Researcher: The target is a ferrous iron transporter FeoA-like domain-containing protein from the Bacteroidota/Chlorobiota group.

Target sequence: MPEKATLALHDAELNTLYMVGRVKDQNPELLRYLEKKGVLPGVELTIVEKAPFNGPVAISLAGQVLSIGFAIAQDIFLIQPNQQ

Starting nanobody: QVQLVESGGGLVQAGGTLKLSCAASGSISSMNAMAWYRQAPGKQRELVASIFSSGTTIYADSVKGRFTISKDNAENTLYLRMNSLKPEDTAVYYCKAVRIRDDVAYLYWGQGTQVTVSS

The predicted pose of the binder on its target:
């Protein structure tokens, strides 16, 4: 199996610390929006809530809660930080 | 390995200004993000501000409008200018750098610098 288990935001566990590893390039307008909100490689976040029925994912980032739509959450990939 | 060393902390009266520096032992231009965190006694460490390779910055709500993060790639130094300081800003401030390679995050932390704001 390859190898890189890159976890999508919508599959991540609640109340667990993650770091954004990459954002899949689909739409330049979307990428600019995410950048403005600080959703960029290297930022830490936690998942606060997941709405049912493919609803939005609420994340905590810089002490603020952001709501990320399900489609967008499938394009944000997380890693756990390498400790050392 | 990159080493990070903070300086510029100290004791300041409420309403005052401080500028923190974080000198890196290597190039910071390749870092995906750099950040300042702080930890007050008995509290969890919290993000204060981040600056990304794109130049984008984010700030905690509690410091927005008062603090400014910046960096100088030529001097390999990260800065935090803190204006309108409040006693609630009292904490140890830590510099952090993040490099991401092959979906692995490498974190580098400084030792911290104490900021104390008296009323």
């Amino acid at each position: 199996m390859p190898e890189k288990a890159t976890l999508a935001l919508h599959d991540a566990e609640l109340n667990t610390l993650y770091m954004v590893g990459r954002v899949k390039d689909q739409n330049p307008e979307l990428l600019r929006y995410l950048e403005k909100k600080g959703v960029l490689p290297g930022v830490e976040l936690t998942i606060v809530e997941k709405a049912p029925f493919n609803g939005p994912v609420a994340i905590s980032l810089a002490g603020q809660v952001l709501s990320i739509g399900f489609a967008i959450a499938q394009d944000i990939f997380l890693i756990q930080p390498n400790q050392q | 390995q990159v080493q990070l060393v903070e300086s510029g902390g100290g004791l300041v009266q409420a309403g005052g200004t401080l500028k923190l520096s974080c000198a890196a032992s290597g190039s910071i231009s390749s870092m995906n993000a750099m950040a300042w965190y702080r930890q007050a006694p008995g509290k969890q460490r919290e993000l204060v501000a981040s600056i990304f390779s794109s130049g984008t910055t984010i700030y905690a709500d509690s410091v927005k409008g008062r603090f400014t993060i910046s960096k100088d790639n030529a001097e390999n130094t990260l800065y935090l200018r803190m204006n309108s300081l409040k006693p609630e800003d009292t904490a140890v401030y830590y510099c952090k750098a993040v490099r991401i390679r092959d979906d692995v995050a490498y974190l580098y932390w400084g030792q911290g610098t104490q900021v104390t704001v008296s009323s």

Modeller: All structures and binding outcomes discussed here are computed predictions, not measurements.

Researcher: Numbering sequentially along each chain, what is the impact of F52H on binding strength?

Modeller: Predicted strength decreases. In CDR2, Phe52 rests against the target's Leu40 and Val43. Histidine keeps both contacts, and framework Tyr37 gains packing against target Glu44, but the more polar ring probably suits this hydrophobic patch less well.

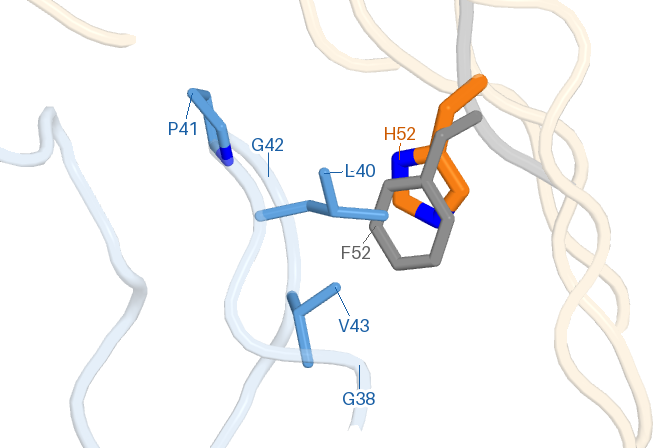
F52H near target Leu40 and Val43, with the old side chain gray, the new one orange and target residues blue. Here and below, any dashes link polar atoms that lie close in one sampled model; only those that persist from model to model count as bonds in the text.

Researcher: What is your best estimate of whether V98Y strengthens, weakens or preserves binding?

Modeller: It weakens it greatly, by this estimate. Val98 in CDR3 lies against target Met19, and with tyrosine the binder cannot be placed reliably. The large ring may not fit there.

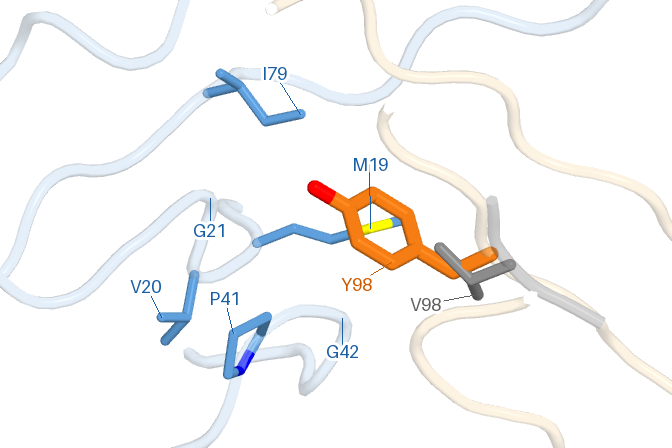
V98Y beside target Met19, Pro41 and Gly42.

Researcher: Any binding benefit from S54Y+Y59T?

Modeller: None; it's a predicted liability. In CDR2, Ser54 hydrogen-bonds to target Glu35, while Tyr59 only grazes target Ala62. The mutant has no dependable pose, so contacts cannot tell us which mutation is responsible.

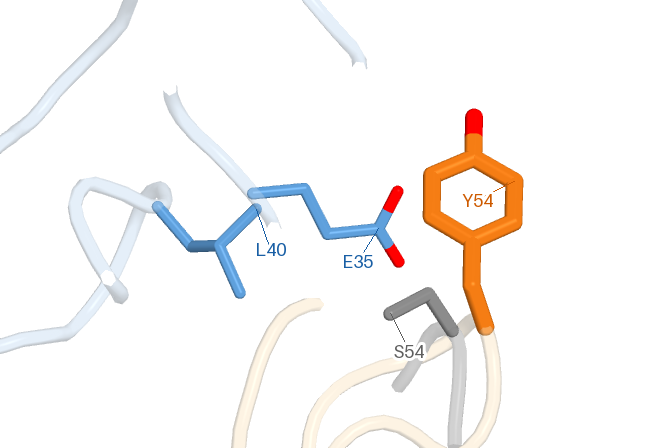
S54Y with target Glu35 and Leu40.

Researcher: Does S54V+I58L improve binding?

Modeller: Yes, in the prediction, and this mutant replaces the starting design as the incumbent. Val54 trades serine's hydrogen bond for packing against target Glu35 and Leu40. Also in CDR2, Leu58 settles onto target Gly38 and Ala62, which isoleucine only brushed. The binder's Thr56 swaps its earlier Glu35 contacts for a hydrogen bond to that residue's backbone, and its Val104 reaches target Lys4. Better nonpolar fit is a plausible reason, though neither mutation can take the credit alone.

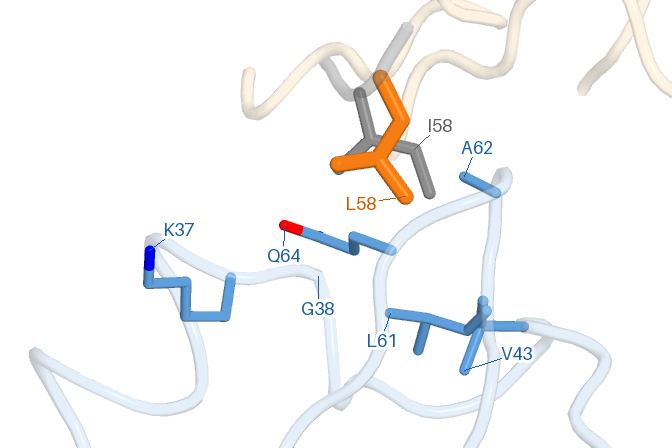
I58L among target Lys37, Gly38, Val43 and Ala62.

Researcher: Would L58S make this a better or a worse binder?

Modeller: A far worse one, as modelled. Leu58 covers target Gly38 and Ala62, whereas the serine mutant finds no convincing placement. A small polar side chain presumably cannot replace that packing.

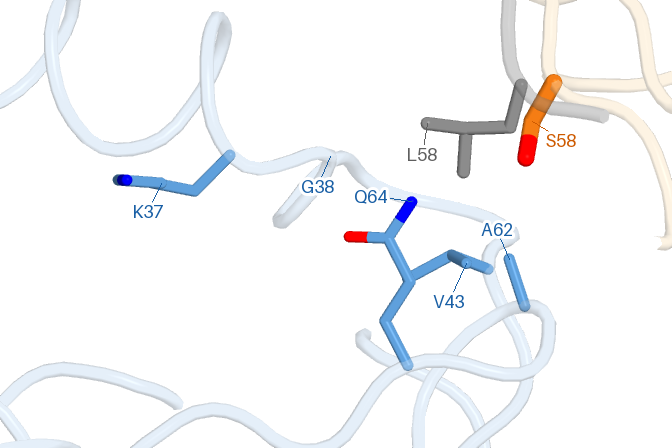
L58S near target Gly38 and Ala62.

Researcher: For binding, is V54N+D103V an upgrade or a downgrade?

Modeller: A large predicted downgrade. Asn54 hydrogen-bonds to target Glu35 but gives up valine's packing. In the incumbent, Asp103 of CDR3 lies against target Ala5 and Arg22, making a backbone-to-backbone hydrogen bond with the first and a salt bridge with the second. Val103 instead touches target Glu3 and Lys4. The binder's Thr56, Val98 and Ile100 also lose contacts. The missing charge pair may matter, but the two mutations' effects cannot be separated.

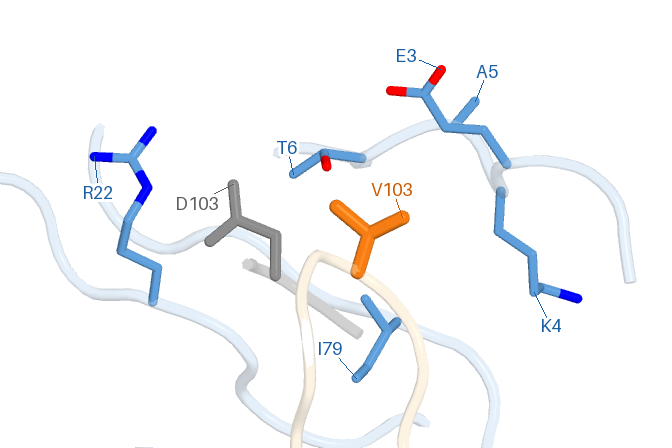
D103V with target Glu3, Lys4, Ala5 and Arg22.

Researcher: How does R99Y affect binding strength?

Modeller: Computed strength is essentially unaffected, so the incumbent stays. Although position 99 is in CDR3, neither arginine nor tyrosine makes lasting contact with the target.

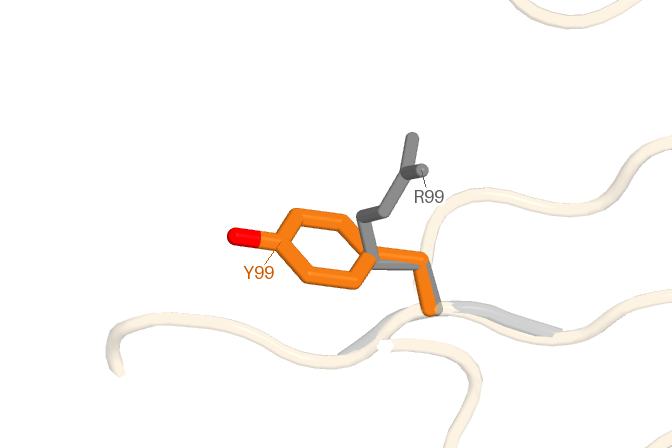
R99Y, with no target residue near enough to be drawn.

Researcher: Would you estimate that A33Q+K96E strengthens, weakens or preserves binding?

Modeller: Weakens, by this estimate. In CDR1, Gln33 touches target Gly42 just as alanine does. In CDR3, Lys96 forms a salt bridge with target Glu44, and Glu96 puts a negative charge beside that acid instead. Repulsion is a likely contributor, although this pair does not isolate it.

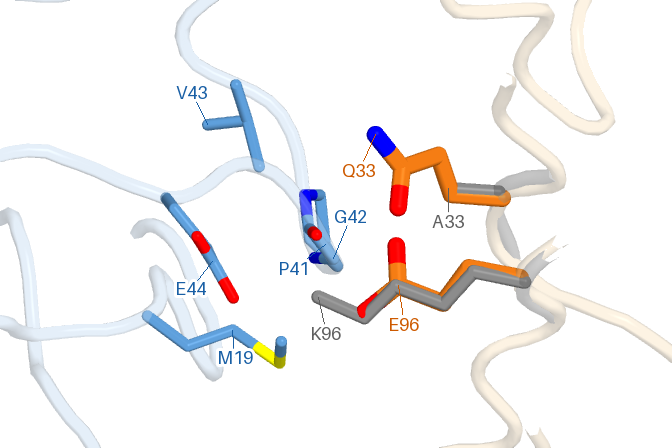
A33Q+K96E near target Gly42 and Glu44.

Researcher: Is there any binding benefit from D103I?

Modeller: None; it's expected to be a liability. Ile103 leans on target Lys4, giving up aspartate's salt bridge to target Arg22 and the backbone bond to target Ala5. The binder's Val104 also loses its hold on Lys4. Since this mutation comes alone, it suggests that the acid is worth more here than a hydrophobic side chain.

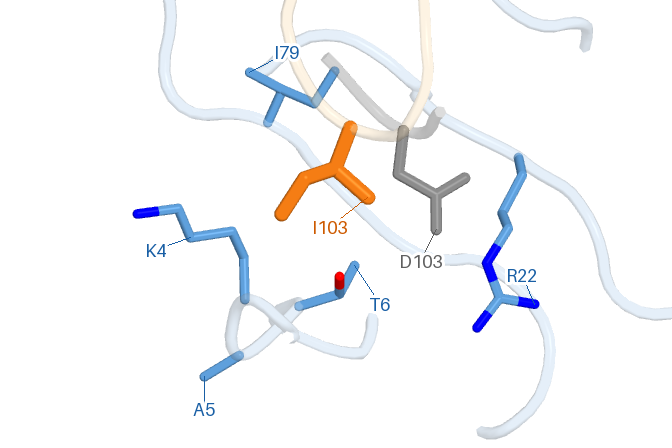
D103I beside target Lys4, Ala5 and Arg22.

Researcher: Does A33R improve binding to the target?

Modeller: Yes, it's predicted to, and it joins S54V+I58L in the incumbent. Arg33 keeps alanine's packing against target Gly42 and adds a hydrogen bond to its backbone. The binder's Asn32, Phe52 and Ile100 also gain contacts with target Pro41, Gly38 and Gly42, respectively. Glycine leaves its backbone accessible, and arginine may use that to seat the binder more closely around this loop.

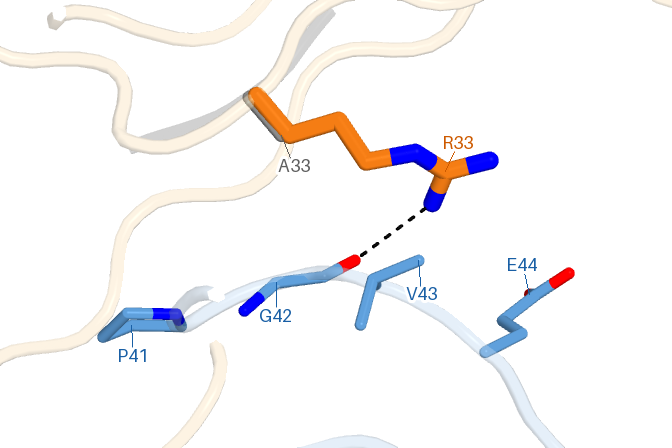
A33R with target Pro41, Gly42, Val43 and Glu44.

Researcher: Can you assess whether V98R+V104I gives a better or a worse binder?

Modeller: A much worse binder, by prediction. In CDR3, Val98 sits against target Met19 and Gly42, and Val104 against target Pro2 and Lys4. The mutant's pose is too uncertain to interpret. Crowding at position 98 would agree with V98Y, but Ile104 could contribute too.

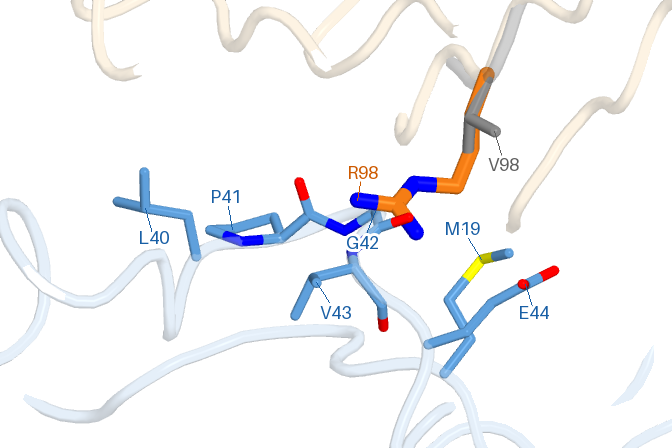
V98R laid onto the earlier design's pose, near target Met19, Gly42 and Glu44.

Researcher: Is A105L an upgrade or a downgrade for binding?

Modeller: A downgrade, as computed. Ala105 in CDR3 scarcely reaches target Met19 and Ile79, while leucine packs against both and against target Pro81. The binder's Ile100 gains target Ile79 but leaves Gly42, its Asp103 loses the salt bridge to target Arg22, and its Val104 leaves target Lys4. The extra bulk seems to buy local packing at the expense of more useful contacts nearby.

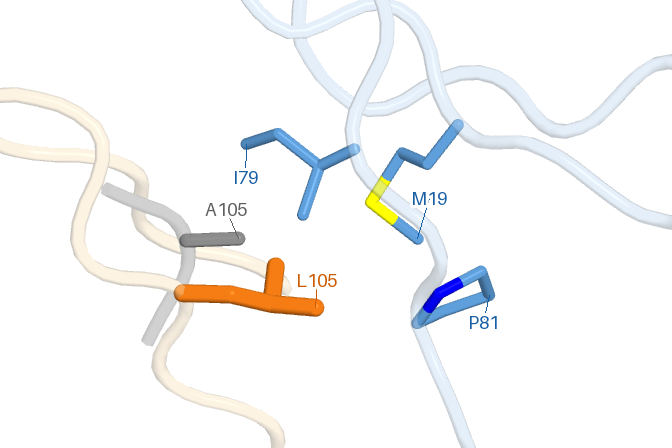
A105L beside target Met19, Ile79 and Pro81.

Researcher: What does R33K do to binding strength?

Modeller: Modelled strength decreases. Lysine retains the positive charge, the packing and the backbone hydrogen bond at target Gly42. However, the binder's Phe52 loses target Gly38, and its Val98 and Ile100 lose Gly42. Arginine's longer reach and broad tip may support the surrounding fit in a way that charge alone cannot.

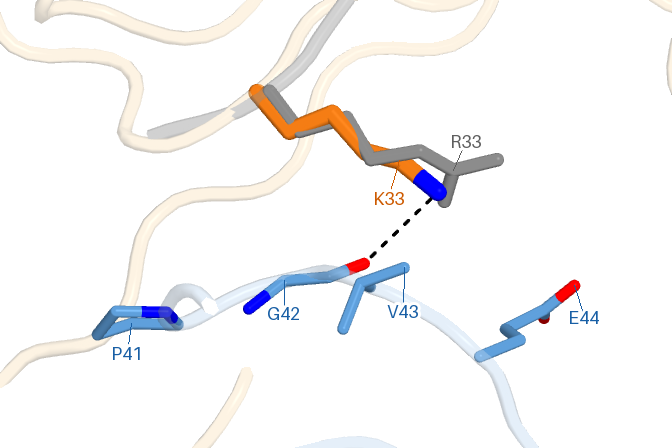
R33K near target Pro41 and Gly42.

Researcher: By your estimate, does Y59L strengthen, weaken or preserve binding?

Modeller: Preserves it, by this estimate, and the incumbent keeps its tyrosine. Tyr59 only skims target Ala62 and leucine makes no persistent contact, so there appears to be little to lose.

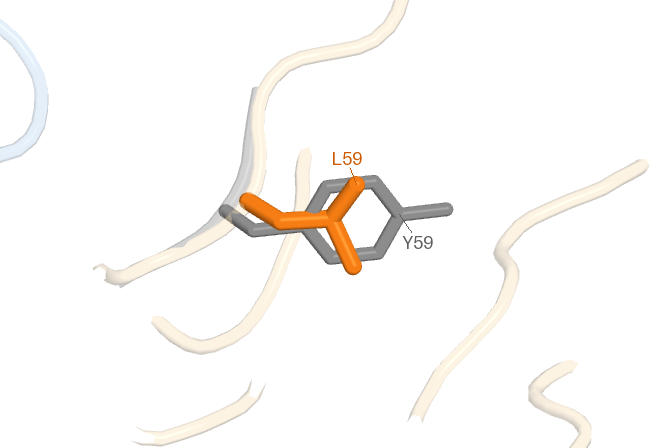
Y59L, with no target residue within drawing distance.

Researcher: Does R33Q bring any binding benefit?

Modeller: None; the prediction makes it a liability. Like arginine, glutamine touches target Gly42 and bonds to its backbone, yet the binder's Phe52 and Ile100 lose target Gly38 and Gly42, respectively. The hydrogen bond alone apparently does not account for arginine's advantage.

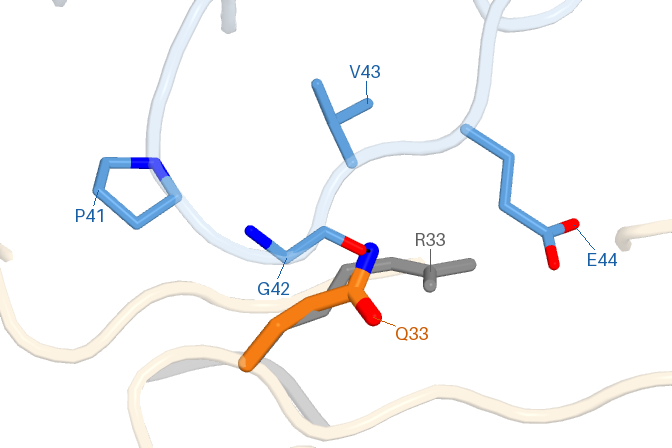
R33Q beside target Gly42 and Val43.

Researcher: Does T56V+L58G improve binding?

Modeller: No, predicted binding gets worse. In CDR2, Val56 contacts target Leu40 but lacks threonine's hydroxyl and its bond to the backbone of target Glu35. Gly58 gives up leucine's packing on target Gly38 and Ala62. The binder's Ala105 gains target Ile79, while its Phe52 and Ile100 lose Gly38 and Gly42. Either mutation could be responsible, and the contacts don't explain why this pair costs less than L58S alone.

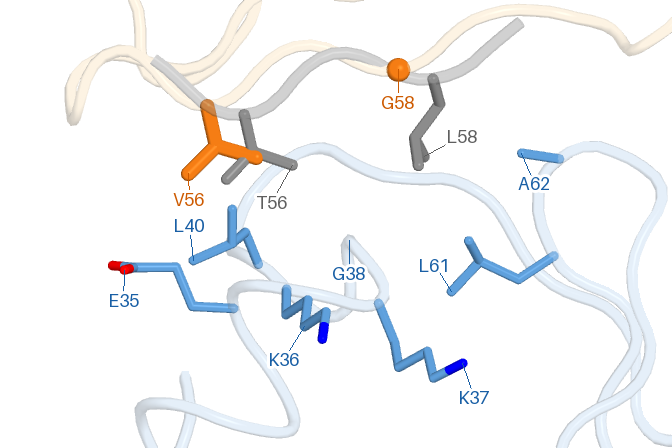
T56V+L58G among target Glu35, Gly38, Leu40 and Ala62.

Researcher: Does R33T turn this into a better or a worse binder?

Modeller: A worse binder, as modelled. Threonine still touches target Gly42, but its hydrogen bond goes to the backbone of target Pro41 instead. The binder's Ile100 loses Gly42, as it does with lysine and glutamine, which suggests that this neighbouring contact is part of what arginine provides.

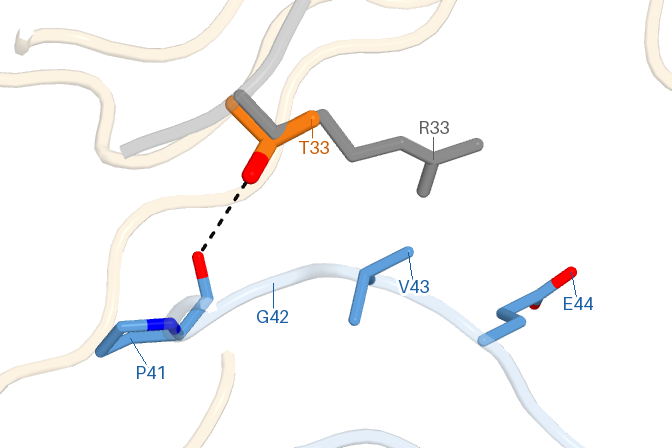
R33T with target Pro41 and Gly42.

Researcher: For binding, is K96R an upgrade or a downgrade?

Modeller: Neither; it's a predicted sideways move, and Lys96 stays. Both side chains form the salt bridge with target Glu44, so positive charge seems to matter more here than exact shape.

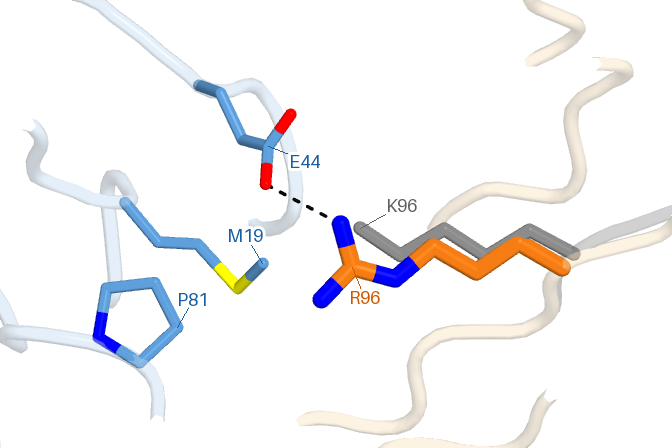
K96R near target Met19, Glu44 and Pro81.

Researcher: What is the impact of F52L+V104F on binding strength?

Modeller: Predicted strength decreases sharply. The binder's Phe52 spans target Gly38, Leu40 and Val43, and its Val104 meets target Pro2 and Lys4. No trustworthy pose emerges for the mutant, so it is unclear whether removing one ring, adding the other, or both does the damage.

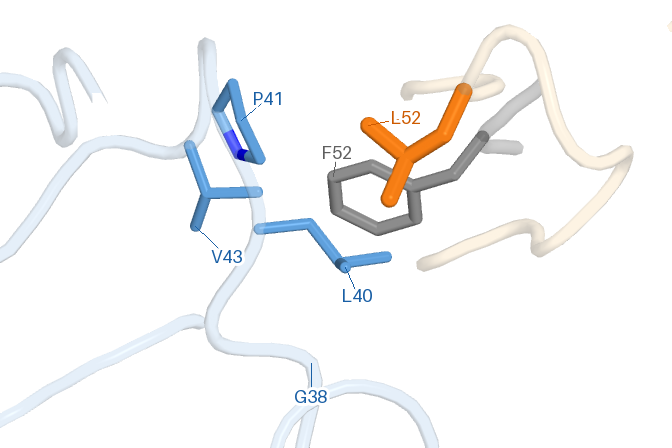
F52L beside target Gly38, Leu40 and Val43.

Researcher: Which design comes out best overall?

Modeller: The one carrying A33R+S54V+I58L. It is predicted to bind far better than the starting nanobody, with moderate confidence in the modelled interface.

Final sequence: QVQLVESGGGLVQAGGTLKLSCAASGSISSMNRMAWYRQAPGKQRELVASIFSVGTTLYADSVKGRFTISKDNAENTLYLRMNSLKPEDTAVYYCKAVRIRDDVAYLYWGQGTQVTVSS

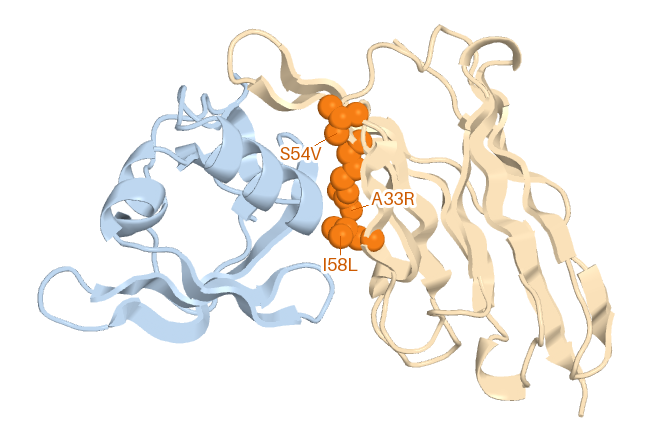
The whole final complex, with the target pale blue, the binder pale orange and the side chains of A33R+S54V+I58L as orange spheres.

Researcher: What does this target want from a binder?

Modeller: The predictions favor a close fit around the target's stretch from Gly38 to Val43. On the binder, that means arginine at 33 to engage the backbone, ahead of alanine, lysine, glutamine or threonine, and phenylalanine at 52 on the hydrophobic patch. They favor nonpolar Val54 and Leu58 as a pair, with Thr56 bonding to the backbone of target Glu35.

In CDR3, they favor complementary charges: lysine or arginine at 96 for target Glu44, and aspartate at 103 for target Arg22. Near target Met19, they prefer the binder's compact Val98 and Ala105. Binder positions 59 and 99 tolerate the replacements tried.

They argue against bulk at 98 or 105, serine at 58, histidine at 52, a hydrophobic residue at 103 and probably an acid at 96. A mutation that keeps or adds contacts of its own can still fare worse when its neighbours lose theirs.